The target was the death domain of human NF-κB p105 (NFKB1, UniProt P19838).

Target sequence: QGDMKQLAEDVKLQLYKLLEIPDPDKNWATLAQKLGLGILNNAFRLSPAPSKTLMDNYEVSGGTVRELVEALRQMGYTEAIEVIQAAS

Starting antibody Fv, numbered sequentially along each chain: VH: QVQLVESGGGVVQPGRSLRLSCAASGFTFSSYAMMWVRQAPGKGLEWVAVIWYDGSYKYHADSVKGRFTISRDNSKITLYLQMNSLRTEDTAVYYCARQKIWSGSDAFDIWGQGTLVTVSS VL: DIVMTQSPLSLTVTPGEPASISCRSSQSLLHNNGFNYLDWYLQKPGQSPQVLISYGSLRASGVPDRFSGSGSGTDFTLKISRVEAEDVGVYYCMQAGQRPYTFGPGTKVDIR

This is the structural model for those sequences.
Amino acid sequence: QGDMKQLAEDVKLQLYKLLEIPDPDKNWATLAQKLGLGILNNAFRLSPAPSKTLMDNYEVSGGTVRELVEALRQMGYTEAIEVIQAAS
Amino acid sequence: QVQLVESGGGVVQPGRSLRLSCAASGFTFSSYAMMWVRQAPGKGLEWVAVIWYDGSYKYHADSVKGRFTISRDNSKITLYLQMNSLRTEDTAVYYCARQKIWSGSDAFDIWGQGTLVTVSS
Amino acid sequence: DIVMTQSPLSLTVTPGEPASISCRSSQSLLHNNGFNYLDWYLQKPGQSPQVLISYGSLRASGVPDRFSGSGSGTDFTLKISRVEAEDVGVYYCMQAGQRPYTFGPGTKVDIR
Repeated sequence: QGDMKQLAEDVKLQLYKLLEIPDPDKNWATLAQKLGLGILNNAFRLSPAPSKTLMDNYEVSGGTVRELVEALRQMGYTEAIEVIQAAS
Repeated sequence: QVQLVESGGGVVQPGRSLRLSCAASGFTFSSYAMMWVRQAPGKGLEWVAVIWYDGSYKYHADSVKGRFTISRDNSKITLYLQMNSLRTEDTAVYYCARQKIWSGSDAFDIWGQGTLVTVSS
Repeated sequence: DIVMTQSPLSLTVTPGEPASISCRSSQSLLHNNGFNYLDWYLQKPGQSPQVLISYGSLRASGVPDRFSGSGSGTDFTLKISRVEAEDVGVYYCMQAGQRPYTFGPGTKVDIR
């Protein structure tokens, strides 16, 4: 059972911004790979909002905040982790 | 229509400074990373610097590090390149270009027409 | 730094014939996220560069389907199925997988 609904919408918006940057190691596509959704990356790329589409798919699939934080840690994305932890 | 227009080029002596500007129009400037690329006369393309959409990250090629500074003012919709301690090998046409890593725009898809900087004694 | 090479450095093509340009990188451009961070640009005479291909194989908006990109990792190819007069210029590959971003030396394409 996922718990992504517990993240406030403004936190999610901050995460989308942080993931839509030109750093291949800290972008939405690498997060998708770490979350086991990398096979969908071509579909996400075609979306007008890839970060949101990724995060919505992850949430609908029952994804958890714990798994999200661990994926961001594996990416070394401290700024994104801090956004989530400040909200908790 | 989407447009980038560079300005500020000219002829200067070695050791002097110039500031290049790149005025953007027709798109949400604050949603794009921006870069400078230069091309010496008769030569290929050389990346100079990149800046992220909010200015939080800047990265310069080793050949210009410490001498050139990329910056942006999102409220004035303008990208800048401050060029200090100019050398003759900095002589080139300087292009600005935009980048976004989402649907249809991950490459540098819009480039300006360039501004010529000539550094000679 | 990732060194980019291109082959050939120059070619002359009869209009209507195919052309093929190779690009090689000193390190793999295939990222763990599944994307190849390799772009192709065309610089027509007297013009600024324009994007043709992103991610090794994705045509940019407005680019004719006679242009195609292929390859993965360290070896990439740009093909023009039928060269037209407007395709004359210098073709550059560029990696954006890591900073500093680096270009290949360019391939000049002319028609006879």

All structures described here, and every gain, loss or lack of effect, were computed rather than measured.

The first mutant carried heavy-chain Y57R, at a CDR-H2 position where the tyrosine had no consistent contact with the target. It ranked about level with the starting design and was not kept. The arginine formed a salt bridge with target E79 but lay near the positive charge of target K26, and light-chain R99 lost its salt bridge to target D23. These effects may have cancelled out.

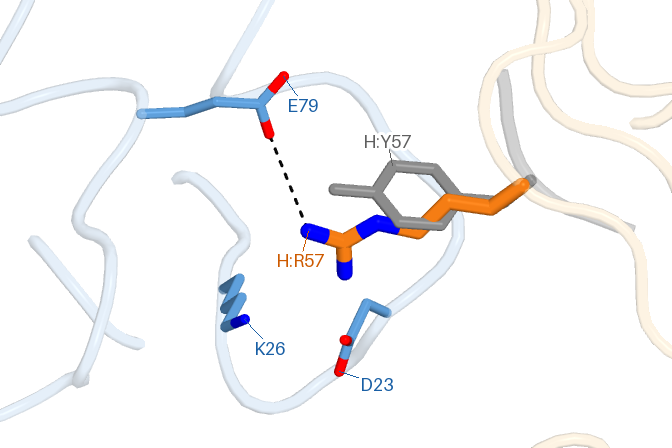
Heavy-chain Y57R beside target D23, K26 and E79, with the old side chain in gray, the new one in orange and target residues in blue. In every panel, a dashed line is a polar contact in that particular model; the text counts only contacts that most of the models share.

Light-chain F35I replaced a CDR-L1 phenylalanine that rested against target W28, A29, N41 and R45. The mutation was predicted to be severely harmful and was discarded. No reliable binding pose emerged, which suggested that a smaller, branched side chain could not substitute for the broad aromatic ring, despite being hydrophobic.

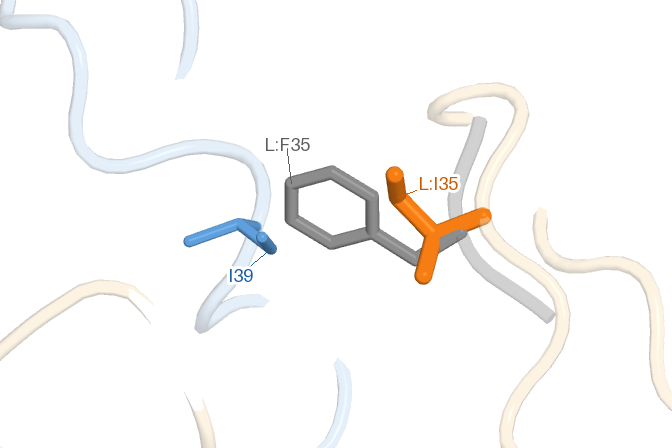
Light-chain F35I near target I39, with the previous binder superimposed on the new pose.

Heavy-chain Y57K placed a lysine at the CDR-H2 site where tyrosine had lacked a stable partner. This mutant ranked slightly higher and became the working design. The lysine found no lasting contact either, and the salt bridge between light-chain R99 and target D23 disappeared, so the contacts did not explain the small gain.

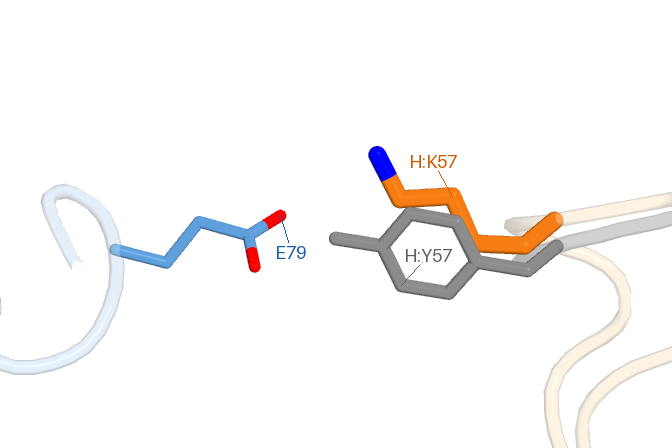
Heavy-chain Y57K with target E79.

Light-chain F35D and L58E were introduced together, replacing the ring that covered target W28, A29, N41 and R45 and a CDR-L2 leucine that also lay against R45. The pair underperformed in silico and was dropped. Light-chain D35 formed a salt bridge with target R45 but gave up the ring's other contacts, while light-chain E58 only grazed target N42. Light-chain H31 also lost its hydrogen bond to the backbone of target P24. An ion pair probably could not repay the lost packing, although neither mutation was tested alone.

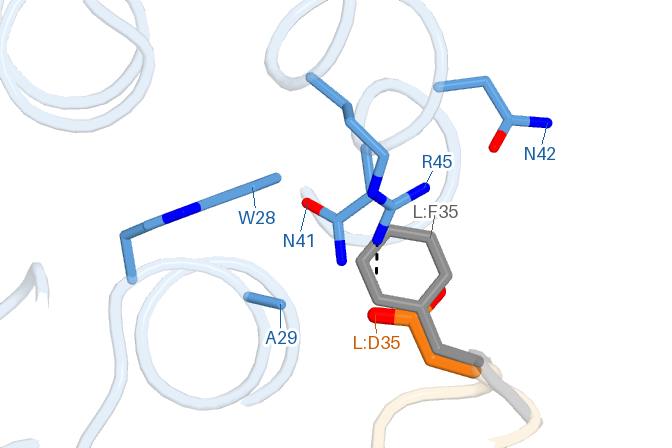
Light-chain F35D among target W28, A29, N41, N42 and R45.

The next mutant combined heavy-chain W102Y, at a CDR-H3 tryptophan lying against target P48 and P50, with light-chain L58T, at the leucine beside target R45. The combination was predicted to be harmless but offered no advantage, and the working design stayed as it was. The tyrosine retained only the target P50 contact, and the threonine hydrogen-bonded to target R45. Nearby, heavy-chain G104 gained a backbone hydrogen bond with target I21, while heavy-chain Q99 and I101 lost their packing. New polar contacts may have offset the reduced surface contact.

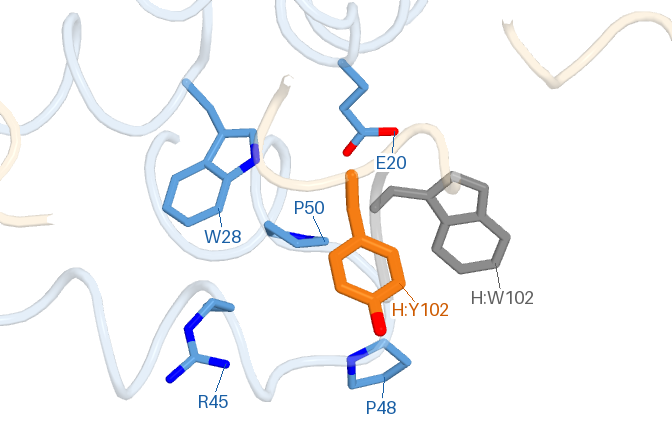
Heavy-chain W102Y with target E20, W28, R45, P48 and P50.

Heavy-chain Q99T shortened a CDR-H3 glutamine that sat against target P22. The mutant ranked far lower and was set aside. The complex could not be modelled with confidence, but a plausible explanation was that threonine, short and branched near the backbone, failed to reach the proline or disturbed the loop.

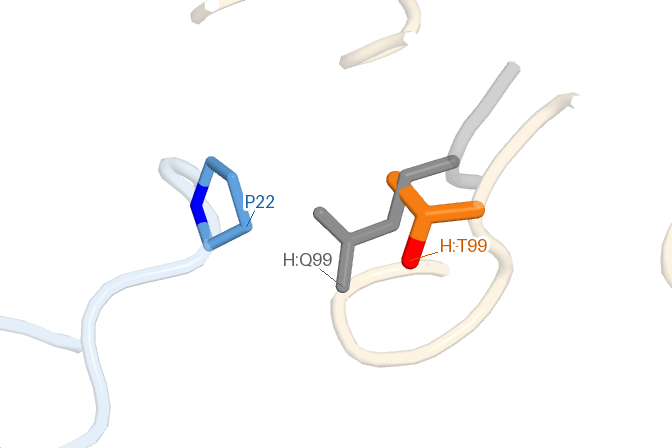
Heavy-chain Q99T with target P22.

Light-chain N32S and L58D altered a CDR-L1 asparagine that skimmed target T30, Q33 and K34, and the leucine against target R45. This mutant outperformed the working design in silico, and both mutations were carried forward. The serine had only a faint contact with target Q33, whereas the aspartate formed a salt bridge with target R45. That charge pairing, made with light-chain F35 still in place, was the likelier source of the gain, though the serine may have contributed.

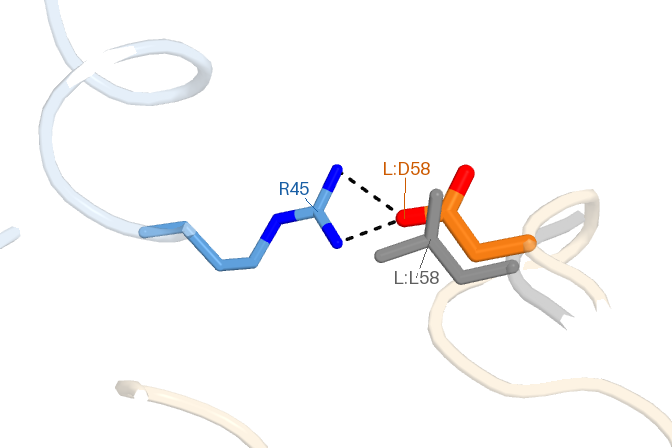
Light-chain L58D with target R45.

In CDR-H3, heavy-chain Q99M and G104Y changed the glutamine against target P22 and a glycine at the fringe of target W28, R45 and P50. Together they were predicted to be harmful, and neither was retained. Methionine preserved the proline contact, the tyrosine merely brushed target R45, and new contacts appeared elsewhere, so the decline had no evident cause at the interface. Loss of the glutamine's polar amide or the glycine's flexibility might have strained the loop.

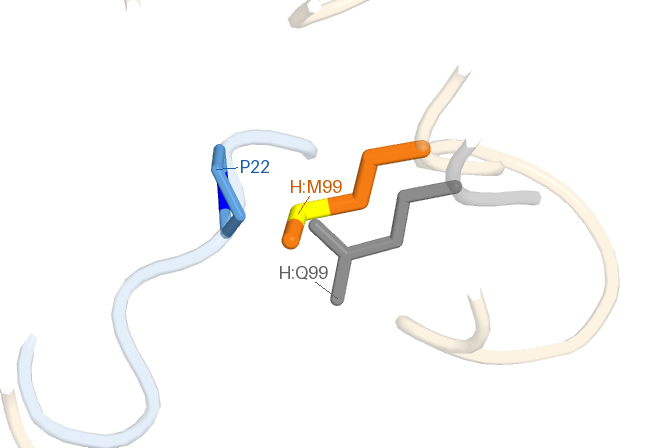
Heavy-chain Q99M with target P22.

Light-chain G97F and Y101Q changed CDR-L3 residues in marginal contact with target P24 and P22, respectively. The ranking was essentially unchanged, and the pair was not adopted. The phenylalanine remained peripheral to target P24 and the glutamine had no regular partner, although light-chain R99 regained its salt bridge to target D23. The added ring apparently buried little extra surface.

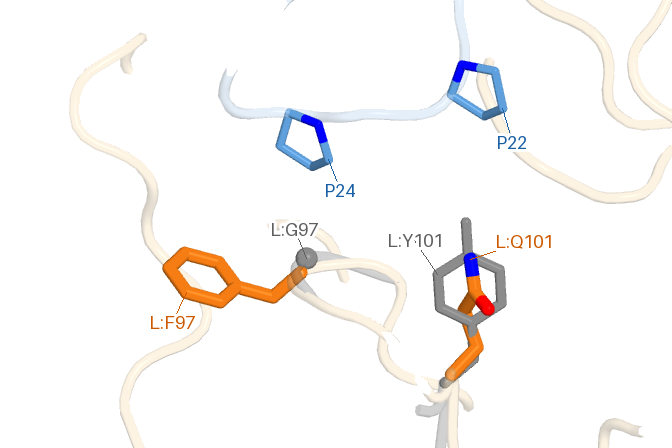
Light-chain G97F and Y101Q with target P22 and P24.

Light-chain H31E was then paired with light-chain G97W. The CDR-L1 histidine had packed against target P24 and T30 and hydrogen-bonded to target D25 and the P24 backbone, while the glycine scarcely reached that proline. The mutant underperformed by a wide margin in silico and was rejected. It yielded no dependable pose. Glutamate probably broke the histidine's hydrogen bonds and brought a negative charge close to target D25, but crowding by the tryptophan could not be excluded.

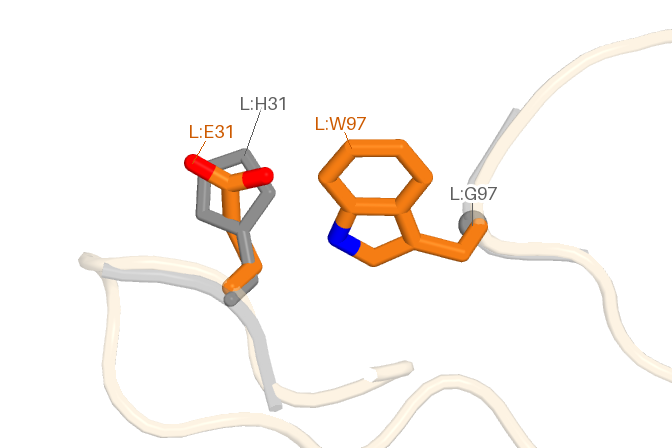
Light-chain H31E and G97W, with the previous binder superimposed on the new pose and no target residue near enough to draw.

Heavy-chain I101S and light-chain G97L replaced an isoleucine that by then only glanced off target E20 and the glycine near target P24. The pair was predicted to be helpful and entered the working design. The serine hydrogen-bonded to the backbone of target E20, while the leucine's contact with target P24 stayed slight. Exchanging a poorly packed hydrophobic group for a small hydrogen-bond donor plausibly accounted for the gain, although the two effects were not separated.

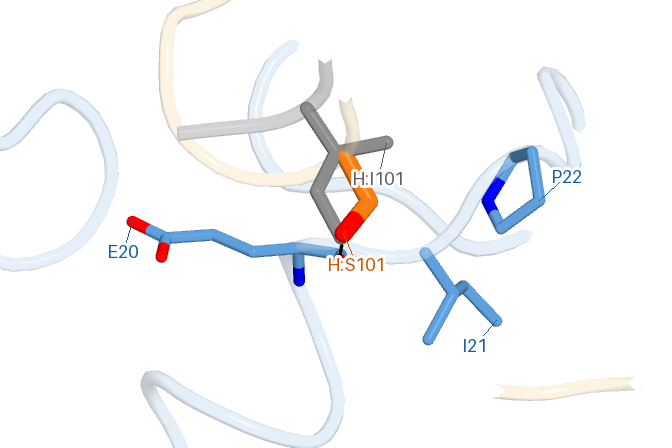
Heavy-chain I101S with target E20, I21 and P22.

Heavy-chain G104F added a ring at the glycine bordering target W28, R45 and P50. It proved neutral in silico, so the glycine was kept. The phenylalanine made only light contact with target R45. Heavy-chain K100 gained a salt bridge to target E20 as heavy-chain W102 lost its packing against that residue, suggesting that the loop had traded one interaction for another.

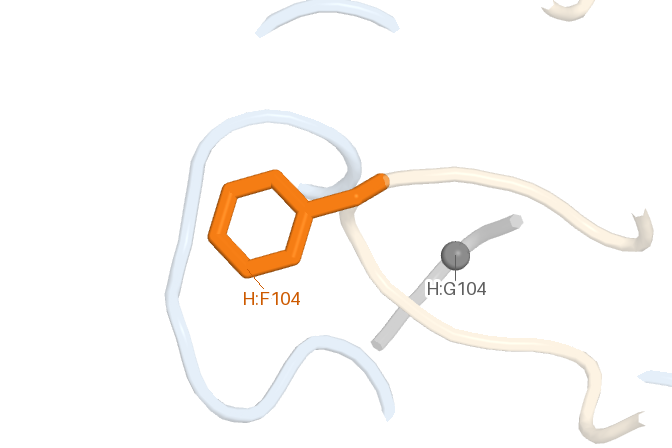
Heavy-chain G104F, with the previous binder overlaid on the new pose and no target residue within drawing range.

Heavy-chain S101N and light-chain Y37I replaced the serine bonded to the target E20 backbone and a CDR-L1 tyrosine that leaned on target P24 and hydrogen-bonded to target N27. This mutant ranked far below the working design and went no further. No trustworthy pose was obtained. Isoleucine lacked both the ring and the hydroxyl of tyrosine, and asparagine may have fitted the serine's site poorly, so either change could have been responsible.

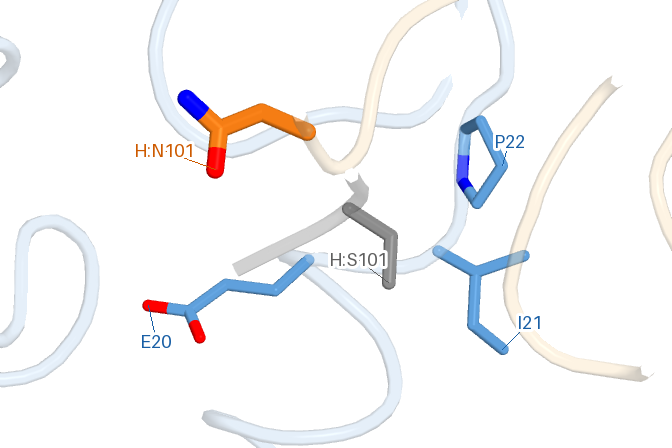
Heavy-chain S101N with target E20, I21 and P22.

Heavy-chain S103Y and G104F enlarged adjacent CDR-H3 residues, both loosely touching target R45 and P50, with the glycine also near target W28. The double mutation was predicted to be harmful and was not kept. The phenylalanine settled against target N27 and W28, and heavy-chain S101 and D106 gained packing, but the tyrosine hardly engaged target R45. These contacts did not account for the loss. Because heavy-chain G104F alone had been neutral, the cost probably came from the tyrosine or from accommodating both rings.

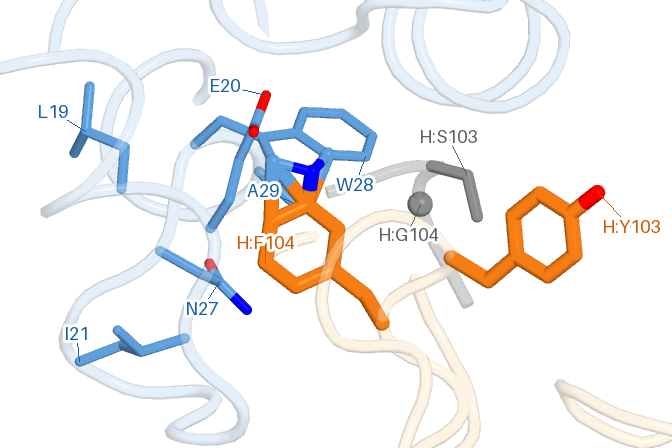
Heavy-chain S103Y and G104F near target E20, I21, N27 and W28, with the previous binder overlaid on the new pose.

The best design overall carried heavy-chain Y57K and I101S with light-chain N32S, L58D and G97L. It ranked far higher than the starting design, and its interface was predicted with moderate confidence.

Final sequence: VH: QVQLVESGGGVVQPGRSLRLSCAASGFTFSSYAMMWVRQAPGKGLEWVAVIWYDGSKKYHADSVKGRFTISRDNSKITLYLQMNSLRTEDTAVYYCARQKSWSGSDAFDIWGQGTLVTVSS VL: DIVMTQSPLSLTVTPGEPASISCRSSQSLLHSNGFNYLDWYLQKPGQSPQVLISYGSDRASGVPDRFSGSGSGTDFTLKISRVEAEDVGVYYCMQALQRPYTFGPGTKVDIR

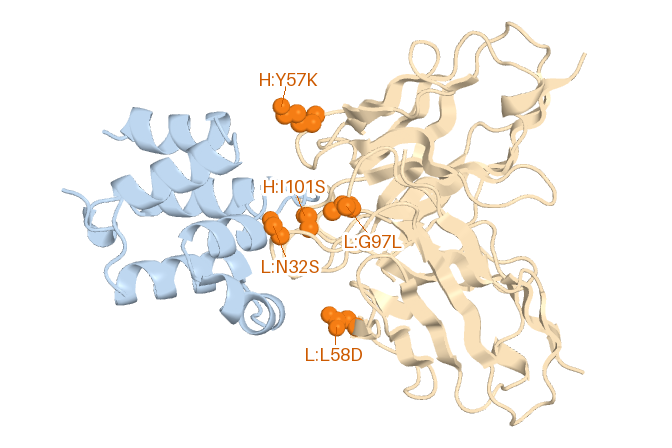
The final complex, with the target in pale blue, the binder in pale orange and side chains that differ from the start as orange spheres.

The predictions favored a binder that enclosed the target loop from E20 to N27 and reached the neighboring helices. On the light chain, this meant an aromatic F35 across target W28, A29, N41 and R45, and hydrogen-bonding rings at H31 and Y37 around target P24. Light-chain N33 bonded to target T30 and N41, while light-chain Y55 and an acidic D58 met target R45. On the heavy chain, A33, W52 and the long, polar Q99 surrounded target P22, Y53 covered target K17 and I21, and a small donor at position 101 suited the target E20 backbone. The support for light-chain D58 and heavy-chain S101 came only from paired mutations.

The predictions argued against replacing light-chain F35 with isoleucine or heavy-chain Q99 with threonine. Less directly, they disfavored an acid at light-chain 31 or 35, loss of light-chain Y37, and adjacent aromatic residues at heavy-chain 103 and 104. Overall, they favored preserving the aromatic contacts of CDR-L1 and placing short polar side chains where the target offered a charge or an exposed backbone group.